Designing a nanobody against a RelE/ParE family toxin

The target is a bacterial RelE/ParE family toxin from a type II toxin-antitoxin system: MNFGVRTTPEADAQVRAIDGWWRQHRTAAPALFFDELEAAFSLISHAPDLGHSYRRSPIAGTRRVLLPRTRYHVYYVPLDGVVVVLAVWYAKRGNGPPLRLL

The starting binder is a nanobody: EVQLVESGGGLVQPGGSLRLSCAASGFDLEEVFIIGWVRRAPGKGEELVARLMVGLGLTSYADSVKGRFTISADISKNTAYLQMNSLRVEDTAVYYCAKKDFRTDGGEPGKIYWGQGTLVTVSS

This is the structural model for those sequences.
């Protein structure tokens, strides 16, 4: 059973900015972020419970998965057969991302 | 029912251009995570040529076509495209449109749904 995957406007902007930056600054593996994001969306669609709970979120049920080589987290929440991606955020960035559904 | 129908293939000289279309029906292309183009040439395996994350606009290309091919989508027409420029004899293949499904309508994670293919022949 697969969940539909949607993104917030904030997550969309973050993804586009990261991909642009990655391609410009990591020219030895310019598609790596694309590839890891694709794998992560497949994972959260199929098995949304595999991500780790992220309790600092104002949104109950928020989880995150690590993109293993690029080191970004994908933050998401499962809601009624849909997974909403809230943010994509570099794992070493001090505070976590701002999270909201709207 | 989910359908992907390719068109726009044909015979073209080296250096020429073609635009392939992939008309989607039975689902909204806007809701698809990834649509892409795969080609199969005689004596070679399948090659993933181009991918587009439809809602996000991110693209990825095989090194063999980078700078020459462009994938795009027109949501209002429910159609994806592959613009192929500076064509070479090595680009001769059957080109398939494909989607990777993350919806609950019976797909497995990462399952690929295929069109029928359209033949591109690049010949001098």
């Amino acid at each position: 059973m697969n969940f539909g995957v949607r993104t917030t406007p904030e997550a969309d902007a973050q993804v586009r900015a990261i991909d642009g930056w990655w391609r410009q600054h990591r020219t030895a593996a310019p598609a790596l972020f694309f590839d890891e994001l694709e794998a992560a969306f497949s994972l959260i669609s199929h098995a949304p419970d595999l991500g780790h709970s992220y309790r600092r979120s104002p949104i109950a049920g928020t989880r995150r998965v690590l993109l293993p080589r690029t080191r970004y987290h994908v933050y998401y929440v499962p809601l009624d057969g849909v997974v909403v991606v809230l943010a994509v955020w570099y794992a070493k960035r001090g505070n976590g991302p701002p999270l909201r559904l709207l | 029912e989910v359908q992907l129908v390719e068109s726009g293939g044909g015979l073209v000289q080296p250096g020429g251009s073609l635009r392939l279309s992939c008309a989607a029906s039975g689902f909204d292309l806007e809701e698809v995570f990834i649509i892409g183009w795969v080609r199969r040439a005689p004596g070679k395996g399948e090659e993933l040529v181009a991918r587009l994350m439809v809602g996000l606009g991110l693209t990825s290309y095989a090194d063999s076509v980078k700078g020459r091919f462009t994938i795009s989508a027109d949501i209002s027409k429910n159609t994806a495209y592959l613009q192929m420029n500076s064509l070479r004899v090595e680009d001769t293949a059957v080109y398939y449109c494909a989607k990777k499904d993350f919806r609950t309508d019976g797909g497995e994670p990462g399952k690929i749904y295929w069109g029928q293919g359209t033949l591109v022949t690049v010949s001098s």

The site centers on the toxin's helices. The nanobody's CDR2 loop covers target Val15, Phe34 and Leu37, and its Arg51 forms salt bridges with target Asp35 and Glu38. CDR1 meets target Glu38 and Phe41, while CDR3 reaches toward target Ser45 and His46.

All structures and outcomes here come from computer models, with nothing measured. Residues are numbered sequentially along each chain, without an antibody scheme, and every change is to the binder.

Design 1. Problem: Would L58M with T104N outcompete the starting nanobody? Solution: No, it is predicted to lose. In CDR2, Leu58 rests against target Val15, Arg16, Asp19 and Phe34, and the more flexible methionine trades Arg16 for target Phe33. In CDR3, Asn104 loses threonine's faint contact with target Asn2. Either change could be responsible, and the start remains the incumbent, the best design so far.

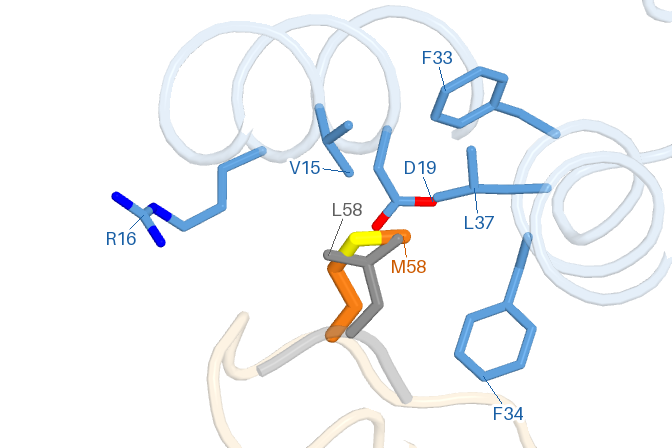
L58M, with the old side chain gray, the new one orange, and target residues including Val15, Arg16 and Phe34 blue. Only one of the repeated predictions is pictured each time, with dashes for its possible hydrogen bonds; some don't hold up in repeat predictions, and the text doesn't count them.

Design 2. Problem: Is the L56N, T104S design worse at binding than the incumbent? Solution: No, it is predicted to be better. Asn56 keeps leucine's contact with target Val15 and backbone hydrogen bond to Arg16, but leaves Asp12. Ser104, like threonine, only grazes target Asn2. The gain may lie elsewhere: binder Met53 reaches target Phe41, and binder Phe102 shifts from target Phe41 and Ser42 to Gly4 and Val5. Both changes carry forward.

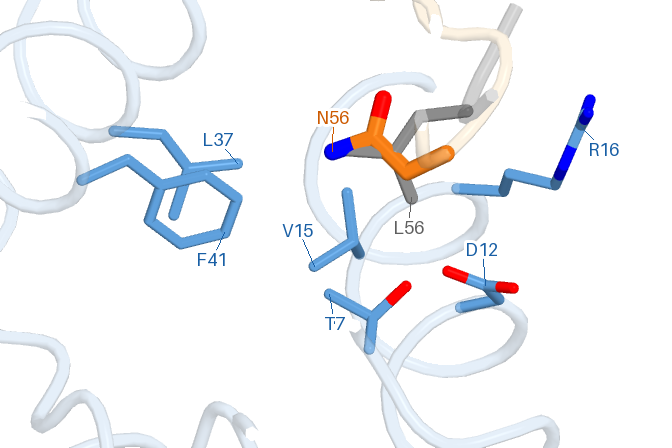
L56N beside target Asp12, Val15 and Arg16.

Design 3. Problem: Is binding preserved, improved or reduced following E31D and R103L? Solution: Predicted binding is reduced. Asp31 gains a salt bridge to target Arg6, where Glu31 had no stable partner. Leu103 keeps arginine's contact with target Phe3 but loses Asn2, and binder Phe102 regains target Phe41. These contacts do not readily explain the loss, and both changes are dropped.

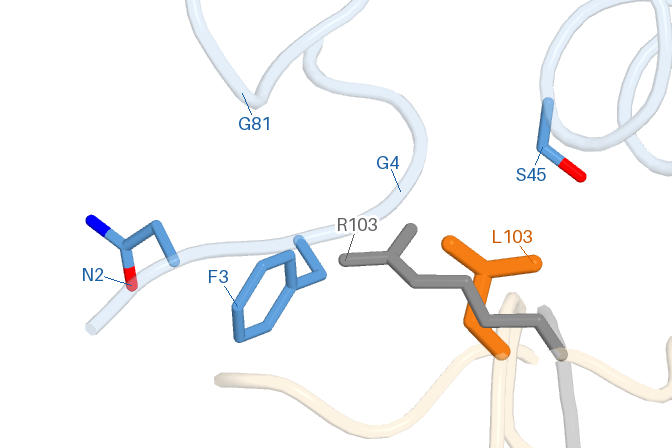
R103L near target Asn2, Phe3 and Gly4.

Design 4. Problem: Would L29S with G107P outcompete the incumbent? Solution: Yes, the prediction is that it would. Position 29 makes no lasting target contact either way. Pro107 forms a backbone hydrogen bond to target His46, which glycine only brushed, perhaps because proline stiffens the loop. In CDR1, Phe33 leaves target Glu38 and Phe41, while binder Val32 settles against target Val5 and Phe41, pairing backbones with Val5. Binder Leu58 leaves target Arg16. Both changes are kept.

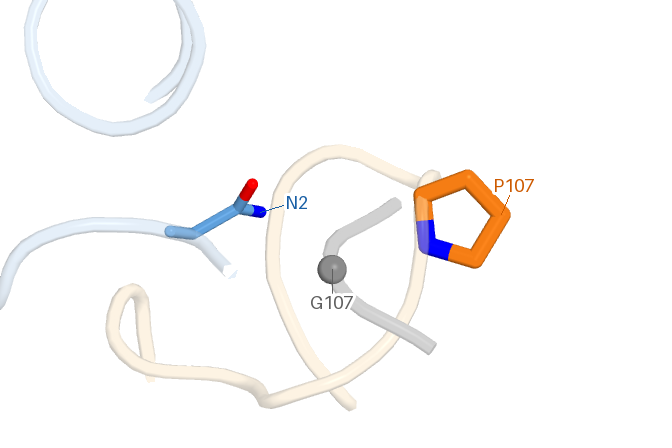
G107P with target Asn2.

Design 5. Problem: Does the R51S, S104M design bind worse than the incumbent? Solution: Yes, it is predicted to be far worse. In the incumbent, Arg51 lies against target Phe34 and bridges Asp35 and Glu38, while binder Ser104 now hydrogen-bonds to target Asn2 through both backbone and side chain. The new design cannot be placed reliably. Losing arginine's charge, serine's hydroxyl or both is a plausible cause.

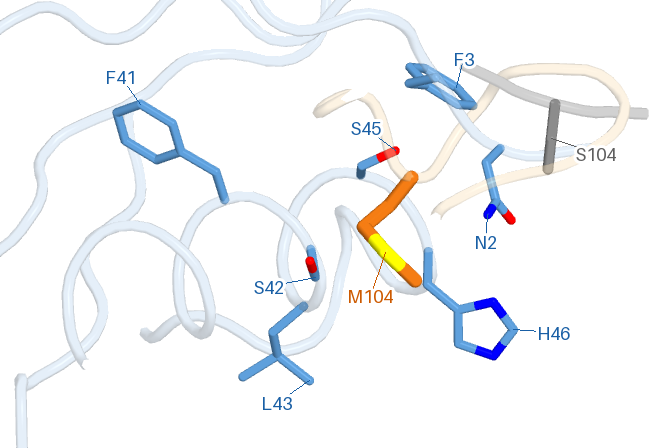
S104M laid onto the earlier pose, near target Asn2, Phe3 and Ser45.

Design 6. Problem: Do K100Q and R103Q preserve, improve or reduce binding? Solution: They sharply reduce predicted binding. Binder Lys100 makes a salt bridge with target Glu38 and a hydrogen bond to Ser42. Binder Arg103 contacts target Gly4 and bonds to the backbone of Gly81. With two glutamines, no dependable complex emerges. Glutamine can hydrogen-bond but cannot form a salt bridge, which may matter beside Glu38.

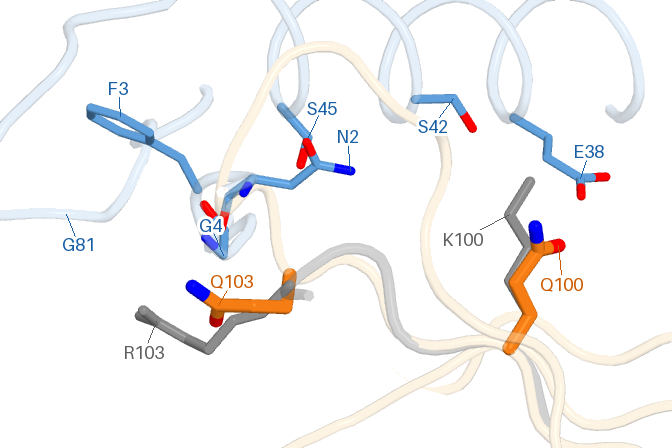
K100Q and R103Q laid onto the earlier pose, with target Gly4, Glu38, Ser42 and Gly81.

Design 7. Problem: Would I34T with F102I beat the incumbent to the target? Solution: No, it is expected to lose by a wide margin. Binder Ile34 packs against target Phe34 and Glu38; threonine keeps the first and hydrogen-bonds to the second. Binder Phe102 spans target Val5, Glu38, Phe41 and Ser42, with a backbone bond to Ser45, but isoleucine retains only Val5 and Phe41. Other CDR3 bonds to target Asn2 and Ser42 vanish, so the ring may help seat the loop, though I34T could share the blame.

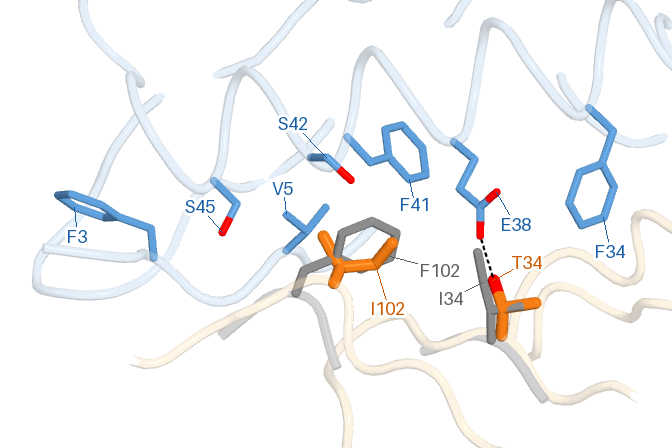
F102I and I34T among target Val5, Phe34, Glu38 and Phe41.

Design 8. Problem: Is the E31I, P109L design a weaker binder than the incumbent? Solution: Yes, it is modelled as weaker. Both positions previously skimmed the target. Now Ile31 packs against target Gly4 and Val5, and Leu109 against target His46. However, binder Ser104 and Glu108 lose their hydrogen bonds to target Asn2, which may outweigh the added packing.

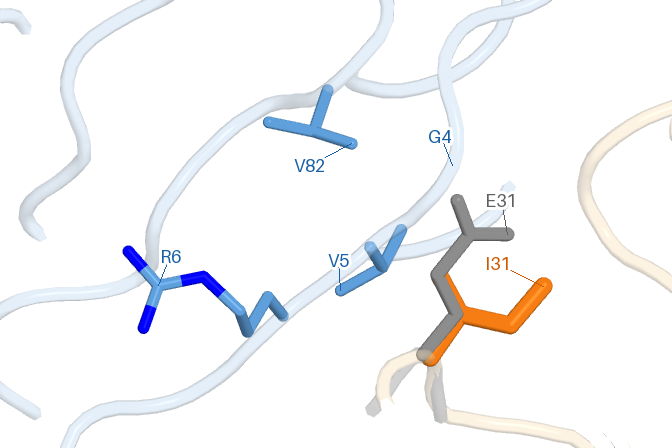
E31I beside target Gly4, Val5, Arg6 and Val82.

Design 9. Problem: What happens to binding following I34Y and R51I? Solution: It is predicted to fall steeply. Binder Ile34 and Arg51 both meet target Phe34 and Glu38, and their replacements yield no trustworthy arrangement. Tyrosine may crowd this shared patch, while isoleucine offers no charge to target Asp35 and Glu38.

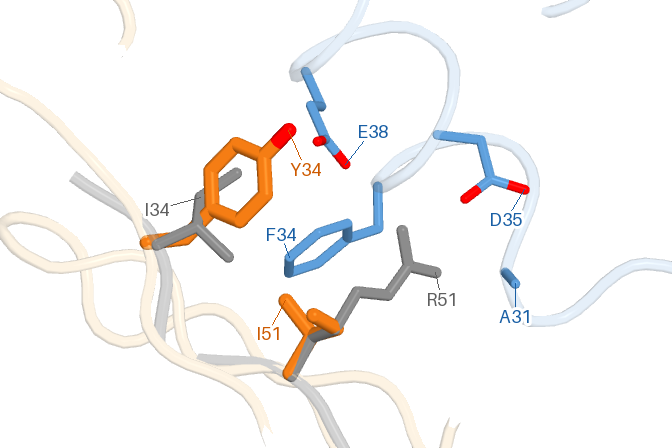
R51I and I34Y laid onto the earlier pose, facing target Phe34, Asp35 and Glu38.

Design 10. Problem: Would R51N with N56V outcompete the incumbent? Solution: No, it is predicted to lose heavily. The nanobody sits differently on the toxin. Asn51 contacts target Leu101 and Leu102 in place of Phe34 and the acidic pair, and position 56 moves from target Asp12 and Val15 to Leu79. Three poor results without Arg51 suggest that it anchors the nanobody, although each includes a second change.

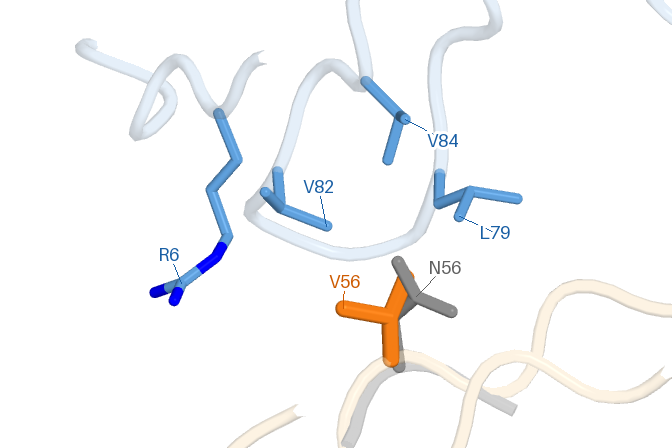
N56V near target Arg6, Leu79, Val82 and Val84, with the old binder laid onto this design's pose.

Design 11. Problem: Is the N56L, R103S design worse at binding than the incumbent? Solution: No, they are predicted to be comparable. Leu56 adds target Thr7 and Phe41 to asparagine's Asp12 and Val15. Ser103 loses arginine's bond to target Gly81 and only brushes the toxin's N-terminus. Arg103 thus looks replaceable here, though leucine's packing may offset a cost. The incumbent stays.

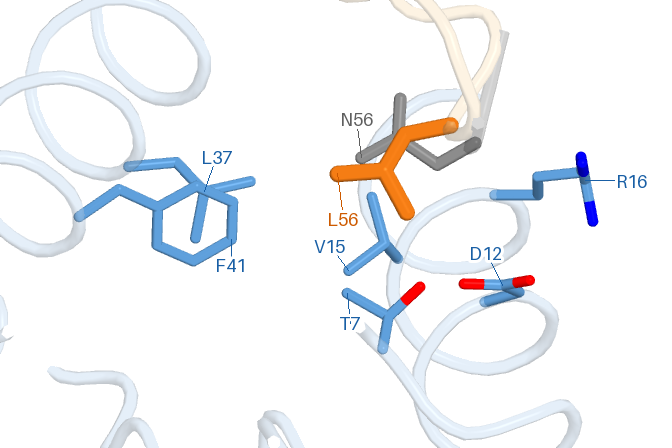
N56L among target Thr7, Asp12, Val15 and Phe41.

Design 12. Problem: Is binding preserved, improved or reduced following D101E and R103D? Solution: Computed binding is greatly reduced. Binder Asp101 has no consistent target partner, whereas Arg103 meets target Gly4 and Gly81. The new design finds no convincing placement. Since design 11 tolerates serine at 103, losing arginine seems an incomplete explanation. The added negative charge may be unwelcome, or the longer Glu101 may disturb CDR3.

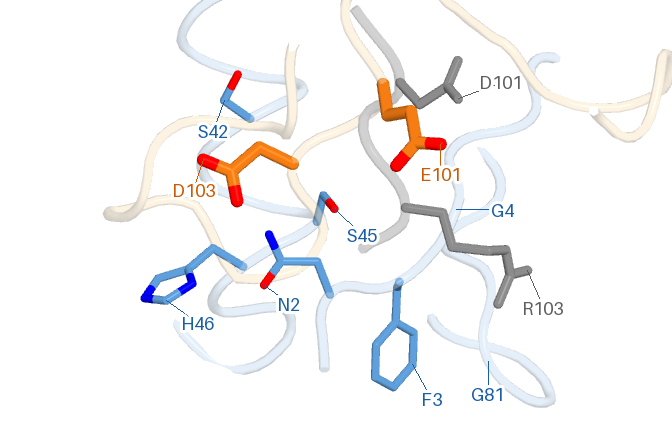
R103D and D101E laid onto the earlier pose, near target Gly4, Ser42 and Gly81.

Design 13. Problem: Would N56L with D105S outcompete the incumbent? Solution: Plausibly not; the models look evenly matched. Leu56 again adds target Thr7 and Phe41, and position 105 grazes target Met1 as either residue. This second tie suggests that leucine and asparagine serve about equally at 56, so L56N cannot simply be credited for design 2. Neither change is kept.

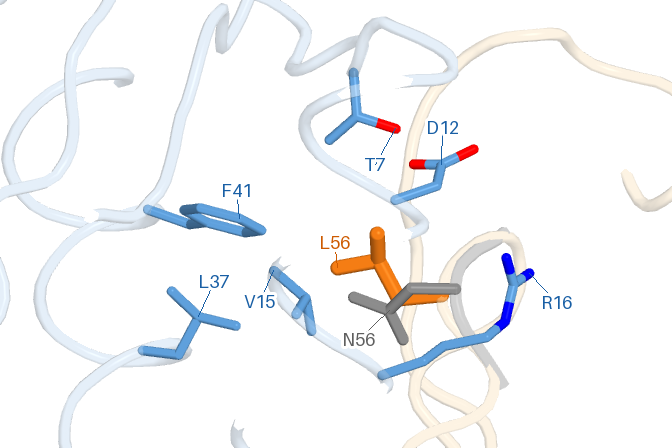
N56L with target Thr7, Val15, Arg16 and Phe41.

Design 14. Problem: Does the L58M, G106D design bind less well than the incumbent? Solution: Yes, according to the prediction. Met58 keeps leucine's partners and adds target Leu37. Asp106 loses glycine's light touch on target Met1 and Asn2, and the bonds from binder Ser104 and Glu108 to Asn2 disappear. Glycine may permit a loop shape that aspartate resists, but Met58 also appears in design 1 and may carry its own cost.

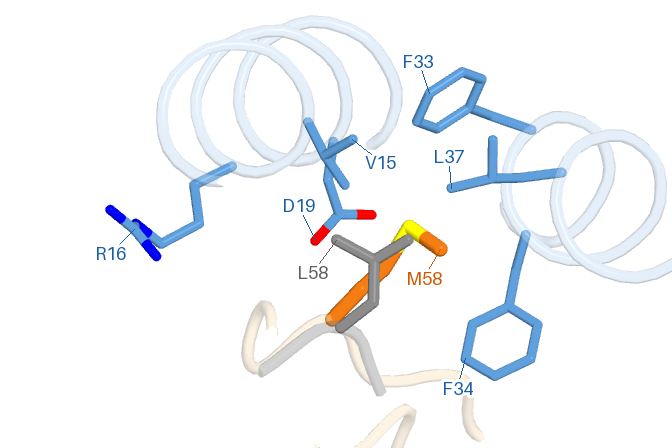
L58M beside target Val15, Asp19, Phe33, Phe34 and Leu37.

Design 15. Problem: How does binding respond to V32W and E108S? Solution: It is predicted to drop substantially. Trp32 keeps valine's contacts and adds target Arg6 and Thr7, hydrogen-bonding to the latter. Ser108 loses the backbone bond to target Asn2. Meanwhile, binder Ile34 leaves target Phe34, binder Met53 leaves target Phe41, and binder Thr59 loses a bond to target Arg23. The bulky indole may gain its contacts by displacing its neighbors.

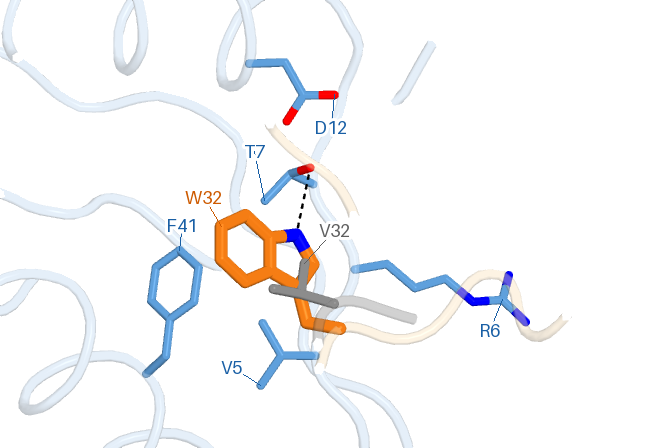
V32W beside target Val5, Arg6, Thr7 and Phe41.

Design 16. Problem: Would E31V with I34K win out over the incumbent? Solution: No, it is expected to fall far behind. Val31 firms up glutamate's faint contacts with target Gly4 and Val5. Lys34 exchanges isoleucine's packing against target Phe34 and Glu38 for a salt bridge with Glu38, while binder Lys100 loses its own. The lysines may compete for one acid. CDR2 also loses contact with target Leu37 and a bond to Arg23.

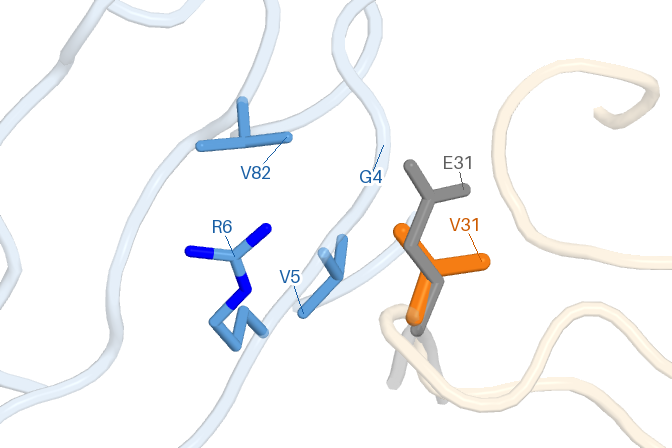
E31V near target Gly4, Val5, Arg6 and Val82.

Design 17. Problem: Is the M53F, F102N design worse at binding than the incumbent? Solution: Yes, it is computed to be much worse. Binder Met53 fits among target Phe34, Leu37, Glu38 and Phe41, and binder Phe102 covers the adjoining surface around target Val5 and Phe41. The new complex is too uncertain to read contacts from. A rigid ring may not fit where methionine bends, and small, polar asparagine probably cannot replace aromatic packing.

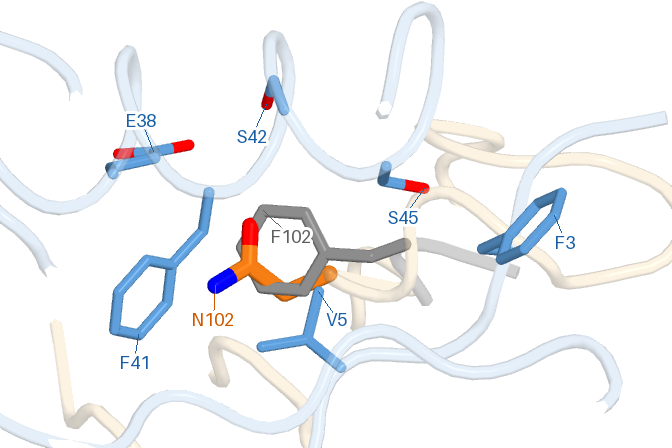
F102N laid onto the earlier pose, with target Val5, Glu38, Phe41 and Ser42.

The best overall is design 4, which carries L29S, L56N, T104S and G107P and is predicted to bind far better than the start, with a confidently modelled interface.

Its sequence is: EVQLVESGGGLVQPGGSLRLSCAASGFDSEEVFIIGWVRRAPGKGEELVARLMVGNGLTSYADSVKGRFTISADISKNTAYLQMNSLRVEDTAVYYCAKKDFRSDGPEPGKIYWGQGTLVTVSS

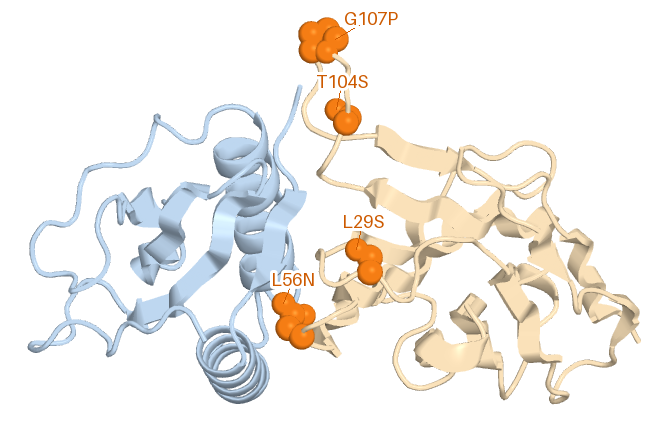
The final complex, with the target pale blue, the binder pale orange, and side chains that differ from the start as orange spheres.

What does this target want? Because the changes come in pairs, individual roles remain inferences. The predictions favor positive charge at binder Arg51, facing target Asp35 and Glu38, and at binder Lys100, also facing Glu38. Around these salt bridges, they favor moderately sized hydrophobic side chains at binder Val32, Ile34, Met53 and Leu58, plus an aromatic ring at Phe102. Together these cover target Val5, Val15, Phe34, Leu37 and Phe41.

At the edges, the predictions favor hydrogen bonds: backbone pairing with target Val5, and a CDR3 with Ser104, Gly106, Pro107 and Glu108 that holds target Asn2 and His46. Binder position 56 accepts leucine or asparagine, and 103 and 105 each tolerate serine alongside Leu56.

They argue against removing the charges at 51 and 100, shrinking Phe102, making 103 acidic, adding bulk at 32 or 53, or putting a polar or charged residue at binder position 34. Extra contacts seem not to pay when they cost the hydrogen bonds and packing already in place.